Nanobody substitutions against a mycobacterial molybdenum cofactor guanylyltransferase

The target is molybdenum cofactor guanylyltransferase from Mycobacterium sp.: MAAGKPASLAGVVLAGGASPWQGREKAMKQVPGSLAPMTMVEHAVSVVGERCQPVFVVASPGQSLPELPAQVVRDDVRGHGVLSAISRGLHAAAEAGATWAFLCSVDAAVLTVDVIDAVAARAAEVDADIVLPWDGSNHYLAAVYRTELAGQVDDLVAAGERNLPALIDRVDSQRVVISDSRPPADAKPTSGLRSLLGIGR

The starting nanobody, numbered sequentially like the target, is: QVQLVEYGGGSVQAGGYLRLSCVASGSTRRPYVMGWYRQAPGKERELVASIISVGMTYYADSVKGRFTISRDNAKNTVYLQMNSLKPEDTAVYYCAASYDSPGDSAYWGQGTQVTVSS

Predicted starting complex, target first:
Amino acid sequence: MAAGKPASLAGVVLAGGASPWQGREKAMKQVPGSLAPMTMVEHAVSVVGERCQPVFVVASPGQSLPELPAQVVRDDVRGHGVLSAISRGLHAAAEAGATWAFLCSVDAAVLTVDVIDAVAARAAEVDADIVLPWDGSNHYLAAVYRTELAGQVDDLVAAGERNLPALIDRVDSQRVVISDSRPPADAKPTSGLRSLLGIGR
Amino acid sequence: QVQLVEYGGGSVQAGGYLRLSCVASGSTRRPYVMGWYRQAPGKERELVASIISVGMTYYADSVKGRFTISRDNAKNTVYLQMNSLKPEDTAVYYCAASYDSPGDSAYWGQGTQVTVSS
Repeated sequence: MAAGKPASLAGVVLAGGASPWQGREKAMKQVPGSLAPMTMVEHAVSVVGERCQPVFVVASPGQSLPELPAQVVRDDVRGHGVLSAISRGLHAAAEAGATWAFLCSVDAAVLTVDVIDAVAARAAEVDADIVLPWDGSNHYLAAVYRTELAGQVDDLVAAGERNLPALIDRVDSQRVVISDSRPPADAKPTSGLRSLLGIGR
Repeated sequence: QVQLVEYGGGSVQAGGYLRLSCVASGSTRRPYVMGWYRQAPGKERELVASIISVGMTYYADSVKGRFTISRDNAKNTVYLQMNSLKPEDTAVYYCAASYDSPGDSAYWGQGTQVTVSS
């Protein structure tokens, strides 16, 4: 067996949700106002793919997804909440040789390349299980996780736990303060682009 | 400041081809998304094709199979290969780039004319 150096950071995008009407419906929604007519899942994969290799997308059984530059893995546990999906994604990242994965939902409001860079840099500096951005709120579904947590998540799922607080209460987390500013370079909003694209707003 | 400069427009007969290029300069950052939009007289500007820095591509239905978008990230350049051109492809073609996801703000080029005659 070759002693592989782990990828610098694996990515895990949670495309399915604990509830079909929350996660699955959002993955295929269009991102408003973009120069590229992409879905939420395509946007998430494109951002995560700027910094992460490989990228995994955790989907519900039978969930429709576009073609993605990512490996789709399916969570075969119906209705078992976000912990089952996290476990599936962390196992995939660990099997690919990653010791860390950046893990996010498709609708994570703080998902930017700058946020990925900030949490990844802090993960290299501290002894924590999860490193997450903080802007007045905890963003555990836009955060870096040790892939070795997969076993602890499995134990929680086997014990009947479904929700993220059960994991958070057992692990060491480190926050990274982030700001909501982008450094625009005299770019113009694309809000007028909707009439240019014939959408009519 | 960021500038986008288009090259490669011109006149061709139907069935011909053209290759457009657009160079983005004035920033040390790589564009997140680059794309081509076109506007014919009396019509609204429409998406032709766009490409994200990770290589994902999008095309208008009217150009699928005929046009190919590509980019060279080292040169901050986007290309549009336009094959099997039709008179209805006649328009001013604009390059656009956004440096931030999700690409909801952009810089625009001044445009280059493409004319396809019967």

All structures and binding effects here are computed predictions, not measurements.

The first candidate changes the binder's Arg30 to Thr, Asp100 to Ser and Ser105 to Gly. Arg30 forms a salt bridge with the target's Glu50, while the other two make little contact. After these substitutions, the binder is predicted to hold on far more loosely than the starting design, which remains the current lead. No reliable binding arrangement emerges, perhaps because the charge pair is gone or CDR3 is more flexible.

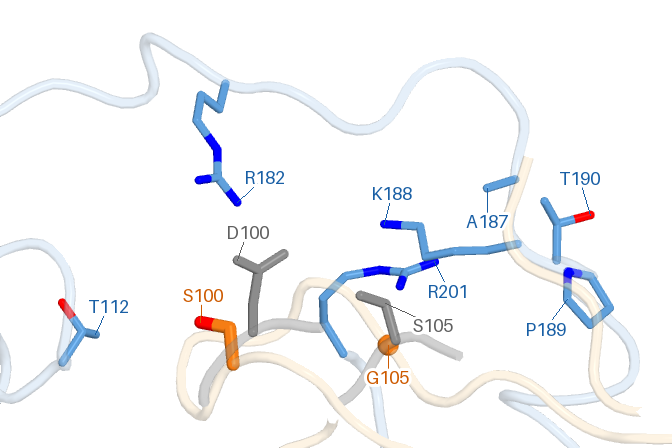
Ser105 to Gly and Asp100 to Ser (old side chains gray, new orange) with target Thr112, Arg182 and Ala187 through Thr190 (blue). Dashes in these pictures mark polar contacts in a single prediction; the text follows the consensus of the predictions, so the two can differ.

The next candidate combines Arg30 to Lys, Tyr58 to His, Gly103 to Leu and Ala106 to Trp. Besides Arg30's salt bridge, these residues contact the target's Ala36 through Met38 and Glu42 (Tyr58), Leu35 (Gly103 and Ala106) and Lys188 (Ala106). The set is expected to weaken the complex greatly and is dropped. The binder's placement becomes uncertain; two bulkier side chains may crowd the target's Leu35.

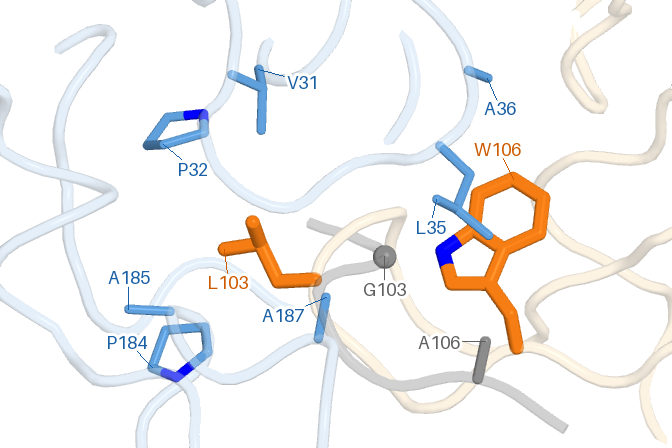
Gly103 to Leu and Ala106 to Trp near target Val31, Pro32, Leu35 and Ala36.

Ser53 to Arg, Ala97 to Tyr, Asp100 to Glu and Ser101 to Gln follow. Ser53 hydrogen-bonds to the target's Glu50, and the others touch lightly at most. The predicted effect on binding is unfavorable, so the lead stands. Arg53 gains a salt bridge to target Glu50 and Gln101 a hydrogen bond to target Ser34. However, the binder shifts, and CDR3's lost backbone bonds to target Ser34 and Leu35 may outweigh those gains.

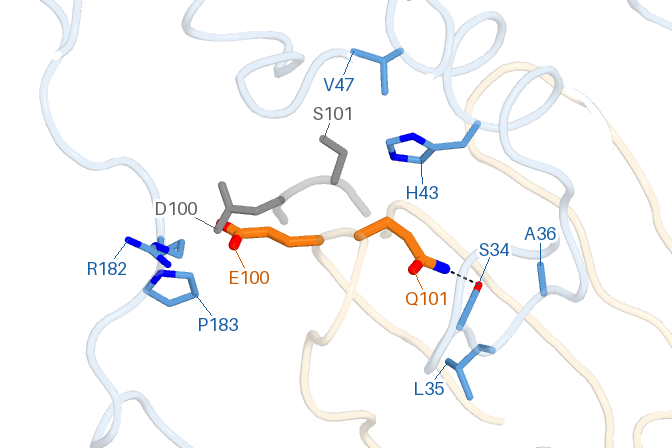
Ser101 to Gln and Asp100 to Glu near target Ser34, Leu35, His43 and Val47.

Ser50 to Gly and Val54 to Ala alter CDR2, where Ser50 rests against the target's Ala36 and Val54 against its Ser46, Gly49 and Glu50. This form is predicted to grip far less tightly and is set aside. The modelled complex is unreliable, plausibly because shortening both side chains leaves gaps at the interface.

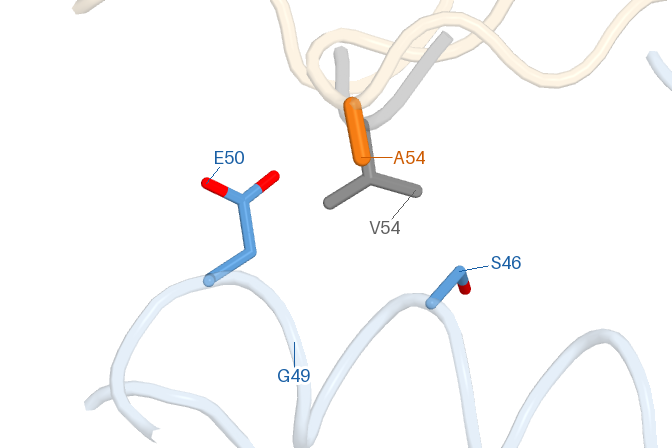
Val54 to Ala, overlaid on the lead's pose, with target Ser46, Gly49 and Glu50.

Another candidate carries Ile52 to Thr, Tyr99 to Phe and Gly103 to Ile. Ile52 lies against the target's Ala36, Met38 and Ser46, and Gly103 bonds to its Leu35 backbone; Tyr99 has no stable partner. Of the two designs, the current lead is by far the better predicted binder and stays. The candidate finds no convincing placement, so its contacts cannot explain the result.

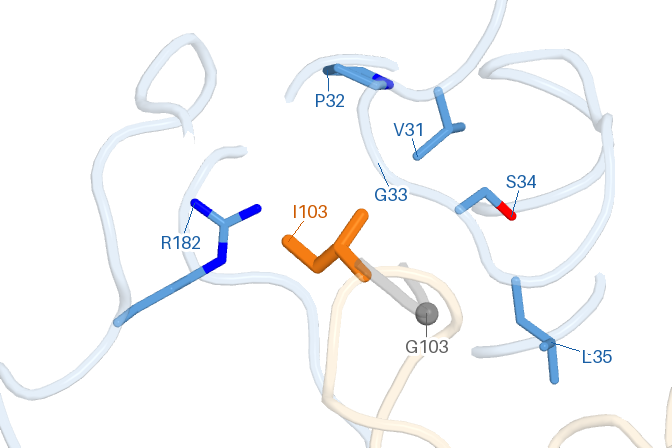
Gly103 to Ile with target Val31 through Leu35 and Arg182.

Arg30 to Phe, Val54 to Pro and Gly103 to Leu replace residues touching the target's Glu50, its helix around Ser46 and its Leu35, respectively. With these substitutions, the modelled hold is far looser, and the lead is unchanged. The binding geometry is unresolved. Phenylalanine cannot form the salt bridge and proline may distort CDR2, but neither is tested alone.

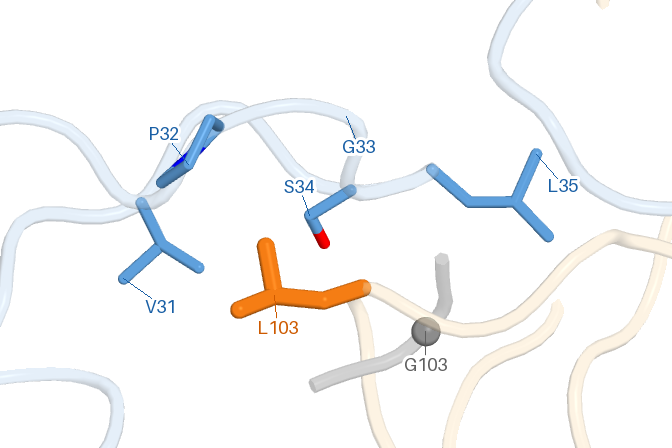
Gly103 to Leu, overlaid on the lead's pose, with target Val31 through Leu35.

Ile52 to Thr and Gly103 to Ile return alongside Pro102 to Phe and Asp104 to Glu. Pro102 contacts the target's Val31, Ser34 and His43, and Asp104 its Gly33 and Thr190. The combination is expected to weaken the complex sharply and is not kept. No dependable arrangement appears; three consecutive enlarged residues may be too much for this CDR3 turn.

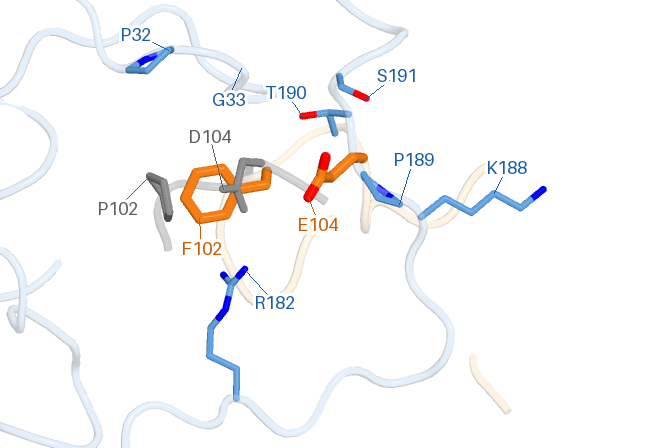
Pro102 to Phe and Asp104 to Glu, overlaid on the lead's pose, near target Pro32, Gly33 and Thr190.

Tyr32 to Leu and Pro102 to Gly are next, together with Tyr99 to Phe and Gly103 to Ile. Tyr32 touches the target's Met38 and hydrogen-bonds to its Ser46, while Pro102 and Gly103 bond to its Ser34 and Leu35. The computed effect is favorable, and this candidate becomes the current lead.

The binder repositions. Leu32 meets the target's Ser46, Val47 and Glu50, and Arg29 gains a salt bridge to target Asp114. Ile103 nestles against the target's Gly33, Leu35 and Leu196, bonding to the Gly33 backbone. Since Ile103 also appears in two poorly rated candidates, context seems to matter: flexible Gly102 may let it fit.

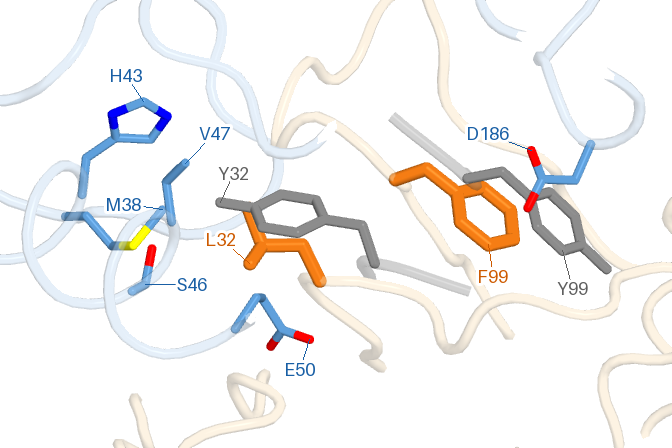
Tyr32 to Leu and Tyr99 to Phe near target Met38, His43, Ser46, Val47 and Glu50.

In this lead, Val54 touches the target's Ser46, Gly49 and Pro69, and Asp104 its Leu196. With Val54 to Lys and Asp104 to Leu, the binder is predicted to grip about as tightly, so the lead stays. Lys54 hydrogen-bonds to the target's Gly49 backbone but leaves Ser46 and Pro69, while Leu104 moves to target Pro189 and Leu197. Gains and losses may cancel.

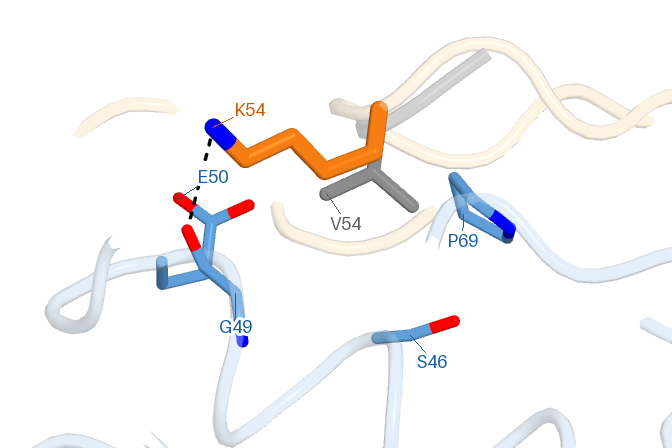
Val54 to Lys with target Ser46, Gly49, Glu50 and Pro69.

Leu32 to Lys and Ala106 to Val change residues lying against the target's Ser46, Val47 and Glu50, and its Leu35, respectively. Between lead and candidate, the predictions strongly prefer the lead, which is retained. The candidate has no trustworthy placement. Burying a charge beside target Val47 could be costly despite nearby Glu50, or valine could crowd Leu35.

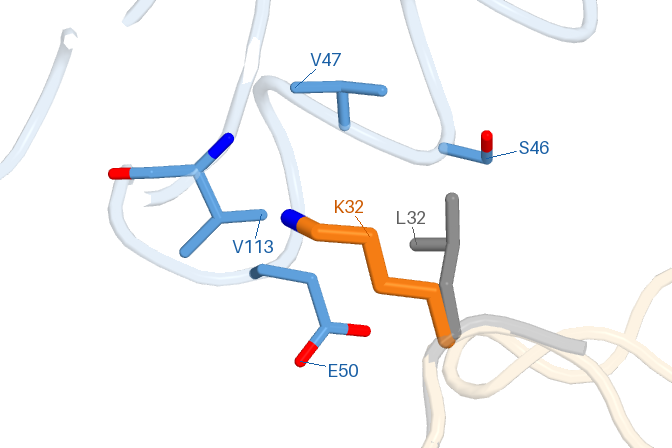
Leu32 to Lys, overlaid on the lead's pose, with target Ser46, Val47, Glu50 and Val113.

Ile52 to Thr is now paired with Val54 to Ile. Ile52 contacts the target's Met38 and Ser46, and Val54 its Ser46, Gly49 and Pro69. After these substitutions, the binder is predicted to hold on more tightly, and both are carried forward. Thr52 only grazes the target, while Ile54 keeps valine's contacts and adds target Val45. The extra carbon probably fills this patch better, though the two effects are not separated.

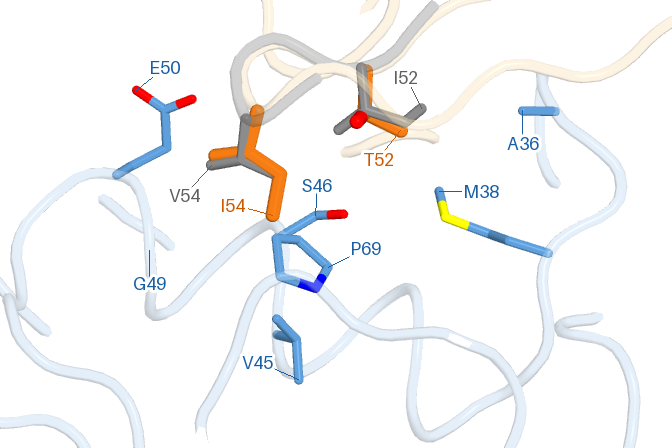
Val54 to Ile and Ile52 to Thr near target Met38, Val45, Ser46, Gly49 and Pro69.

Tyr58 to His and Ala96 to Ser follow. Tyr58 covers the target's Ala36 through Met38 and hydrogen-bonds to its Glu42; Ala96 touches its Leu35. The pair is expected to weaken the complex and is dropped. The binder shifts, with Ser96 still against target Leu35 but His58 reaching only Pro37. The smaller ring likely cannot span tyrosine's footprint.

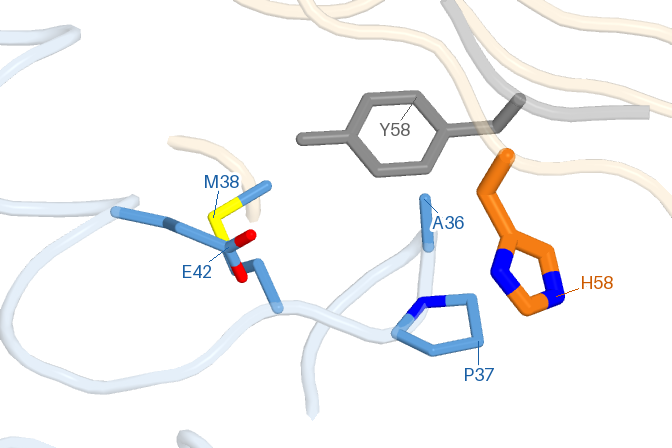
Tyr58 to His with target Ala36, Pro37, Met38 and Glu42.

Ser50 to Trp and Ser53 to Tyr replace serines that touch the target's Ala36 and hydrogen-bond to its Glu50, respectively. The computed effect is strongly unfavorable, leaving the lead in place. Trp50 spreads over target Ala36 through Met38, and Tyr53 touches Glu50 without the hydrogen bond. The rings may push the binder out of position, since Leu32 loses target Ser46 and Glu50, and Ile54 loses Pro69.

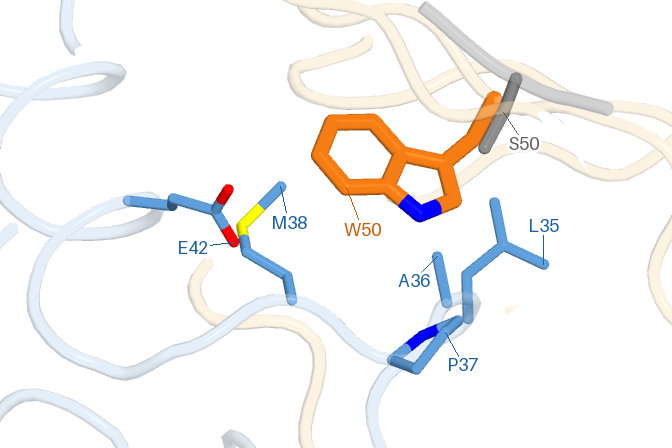
Ser50 to Trp with target Leu35 through Met38 and Glu42.

Pro31 to Phe, Thr57 to Lys and Ser101 to Gly come next. Of these residues, only Ser101 engages the target steadily, hydrogen-bonding to Ser34, Leu35 and His43. This form is predicted to grip more tightly and becomes the current lead. Gly101 keeps just the backbone bond to target Leu35, Phe31 brushes Glu50, and Lys57 makes no lasting contact. Elsewhere, Thr52 gains a hydrogen bond to target Ser46 and Val33 reaches Ala36, although Arg30's salt bridge disappears. The benefit may be indirect, through better seating of the loops.

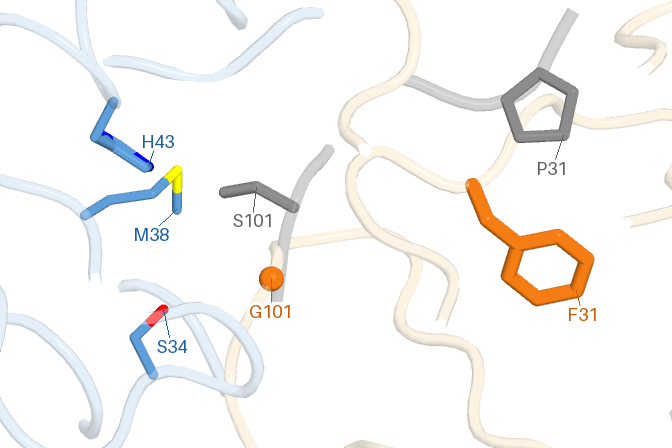
Ser101 to Gly and Pro31 to Phe with target Ser34, Met38 and His43.

A further candidate combines Ile54 to Val, Phe99 to Ile, Gly101 to Ser and Ser105 to Asp. Ile54 contacts the target's Val45, Ser46, Gly49, Glu50 and Pro69, and Gly101 its Leu35; the others have no stable partners. Of the two, the current lead is the better predicted binder. Ser101 regains its bond to target Ser34 and Arg30 its salt bridge, but Val54 misses target Val45 and Glu50, and Thr52 loses its hydrogen bond. A poorer CDR2 fit is a plausible cause.

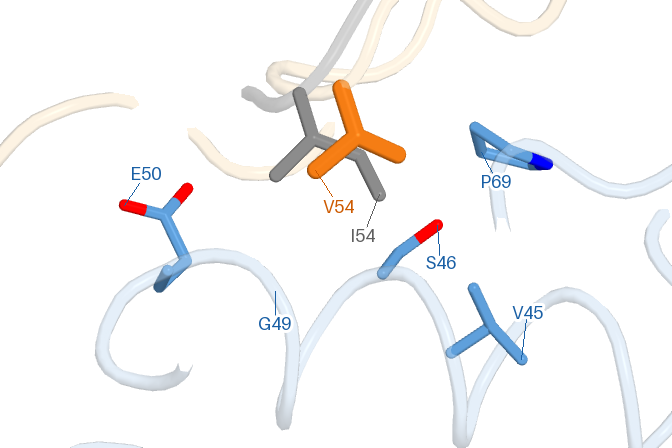
Ile54 to Val with target Val45, Ser46, Gly49, Glu50 and Pro69.

The best design overall has Phe31, Leu32, Thr52, Ile54, Lys57, Phe99, Gly101, Gly102 and Ile103, and is predicted to bind far better than the start: QVQLVEYGGGSVQAGGYLRLSCVASGSTRRFLVMGWYRQAPGKERELVASITSIGMKYYADSVKGRFTISRDNAKNTVYLQMNSLKPEDTAVYYCAASFDGGIDSAYWGQGTQVTVSS

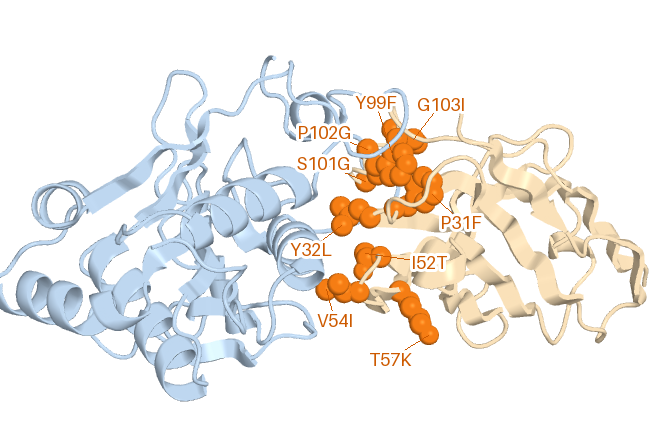
The final complex, with the target pale blue, the binder pale orange and substituted side chains as orange spheres.

For this target, the predictions favor a binder that surrounds the Leu35 loop and covers the Ser46 helix. The binder's Val33, Tyr37, Ala96, Ile103, Ala106 and Trp108 give Leu35 a largely hydrophobic cradle, secured by backbone bonds from Gly101 and Ile103, with flexible Gly102 between them. Tyr58 supplies a broad ring across target Ala36 through Met38. Against the helix, branched hydrophobic residues suit binder positions 32 and 54, and small hydroxyl side chains at 52 and 53 bond to target Ser46 and Glu50. Arg29 pairs with target Asp114.

Although all were tested in combination, the changes to avoid appear to be large residues at 50, 53 and 106, lysine at 32, histidine at 58 and a smaller side chain at 54. Added contacts, even salt bridges, do not improve predicted binding here when they come with a poorer fit on the target's loop or helix.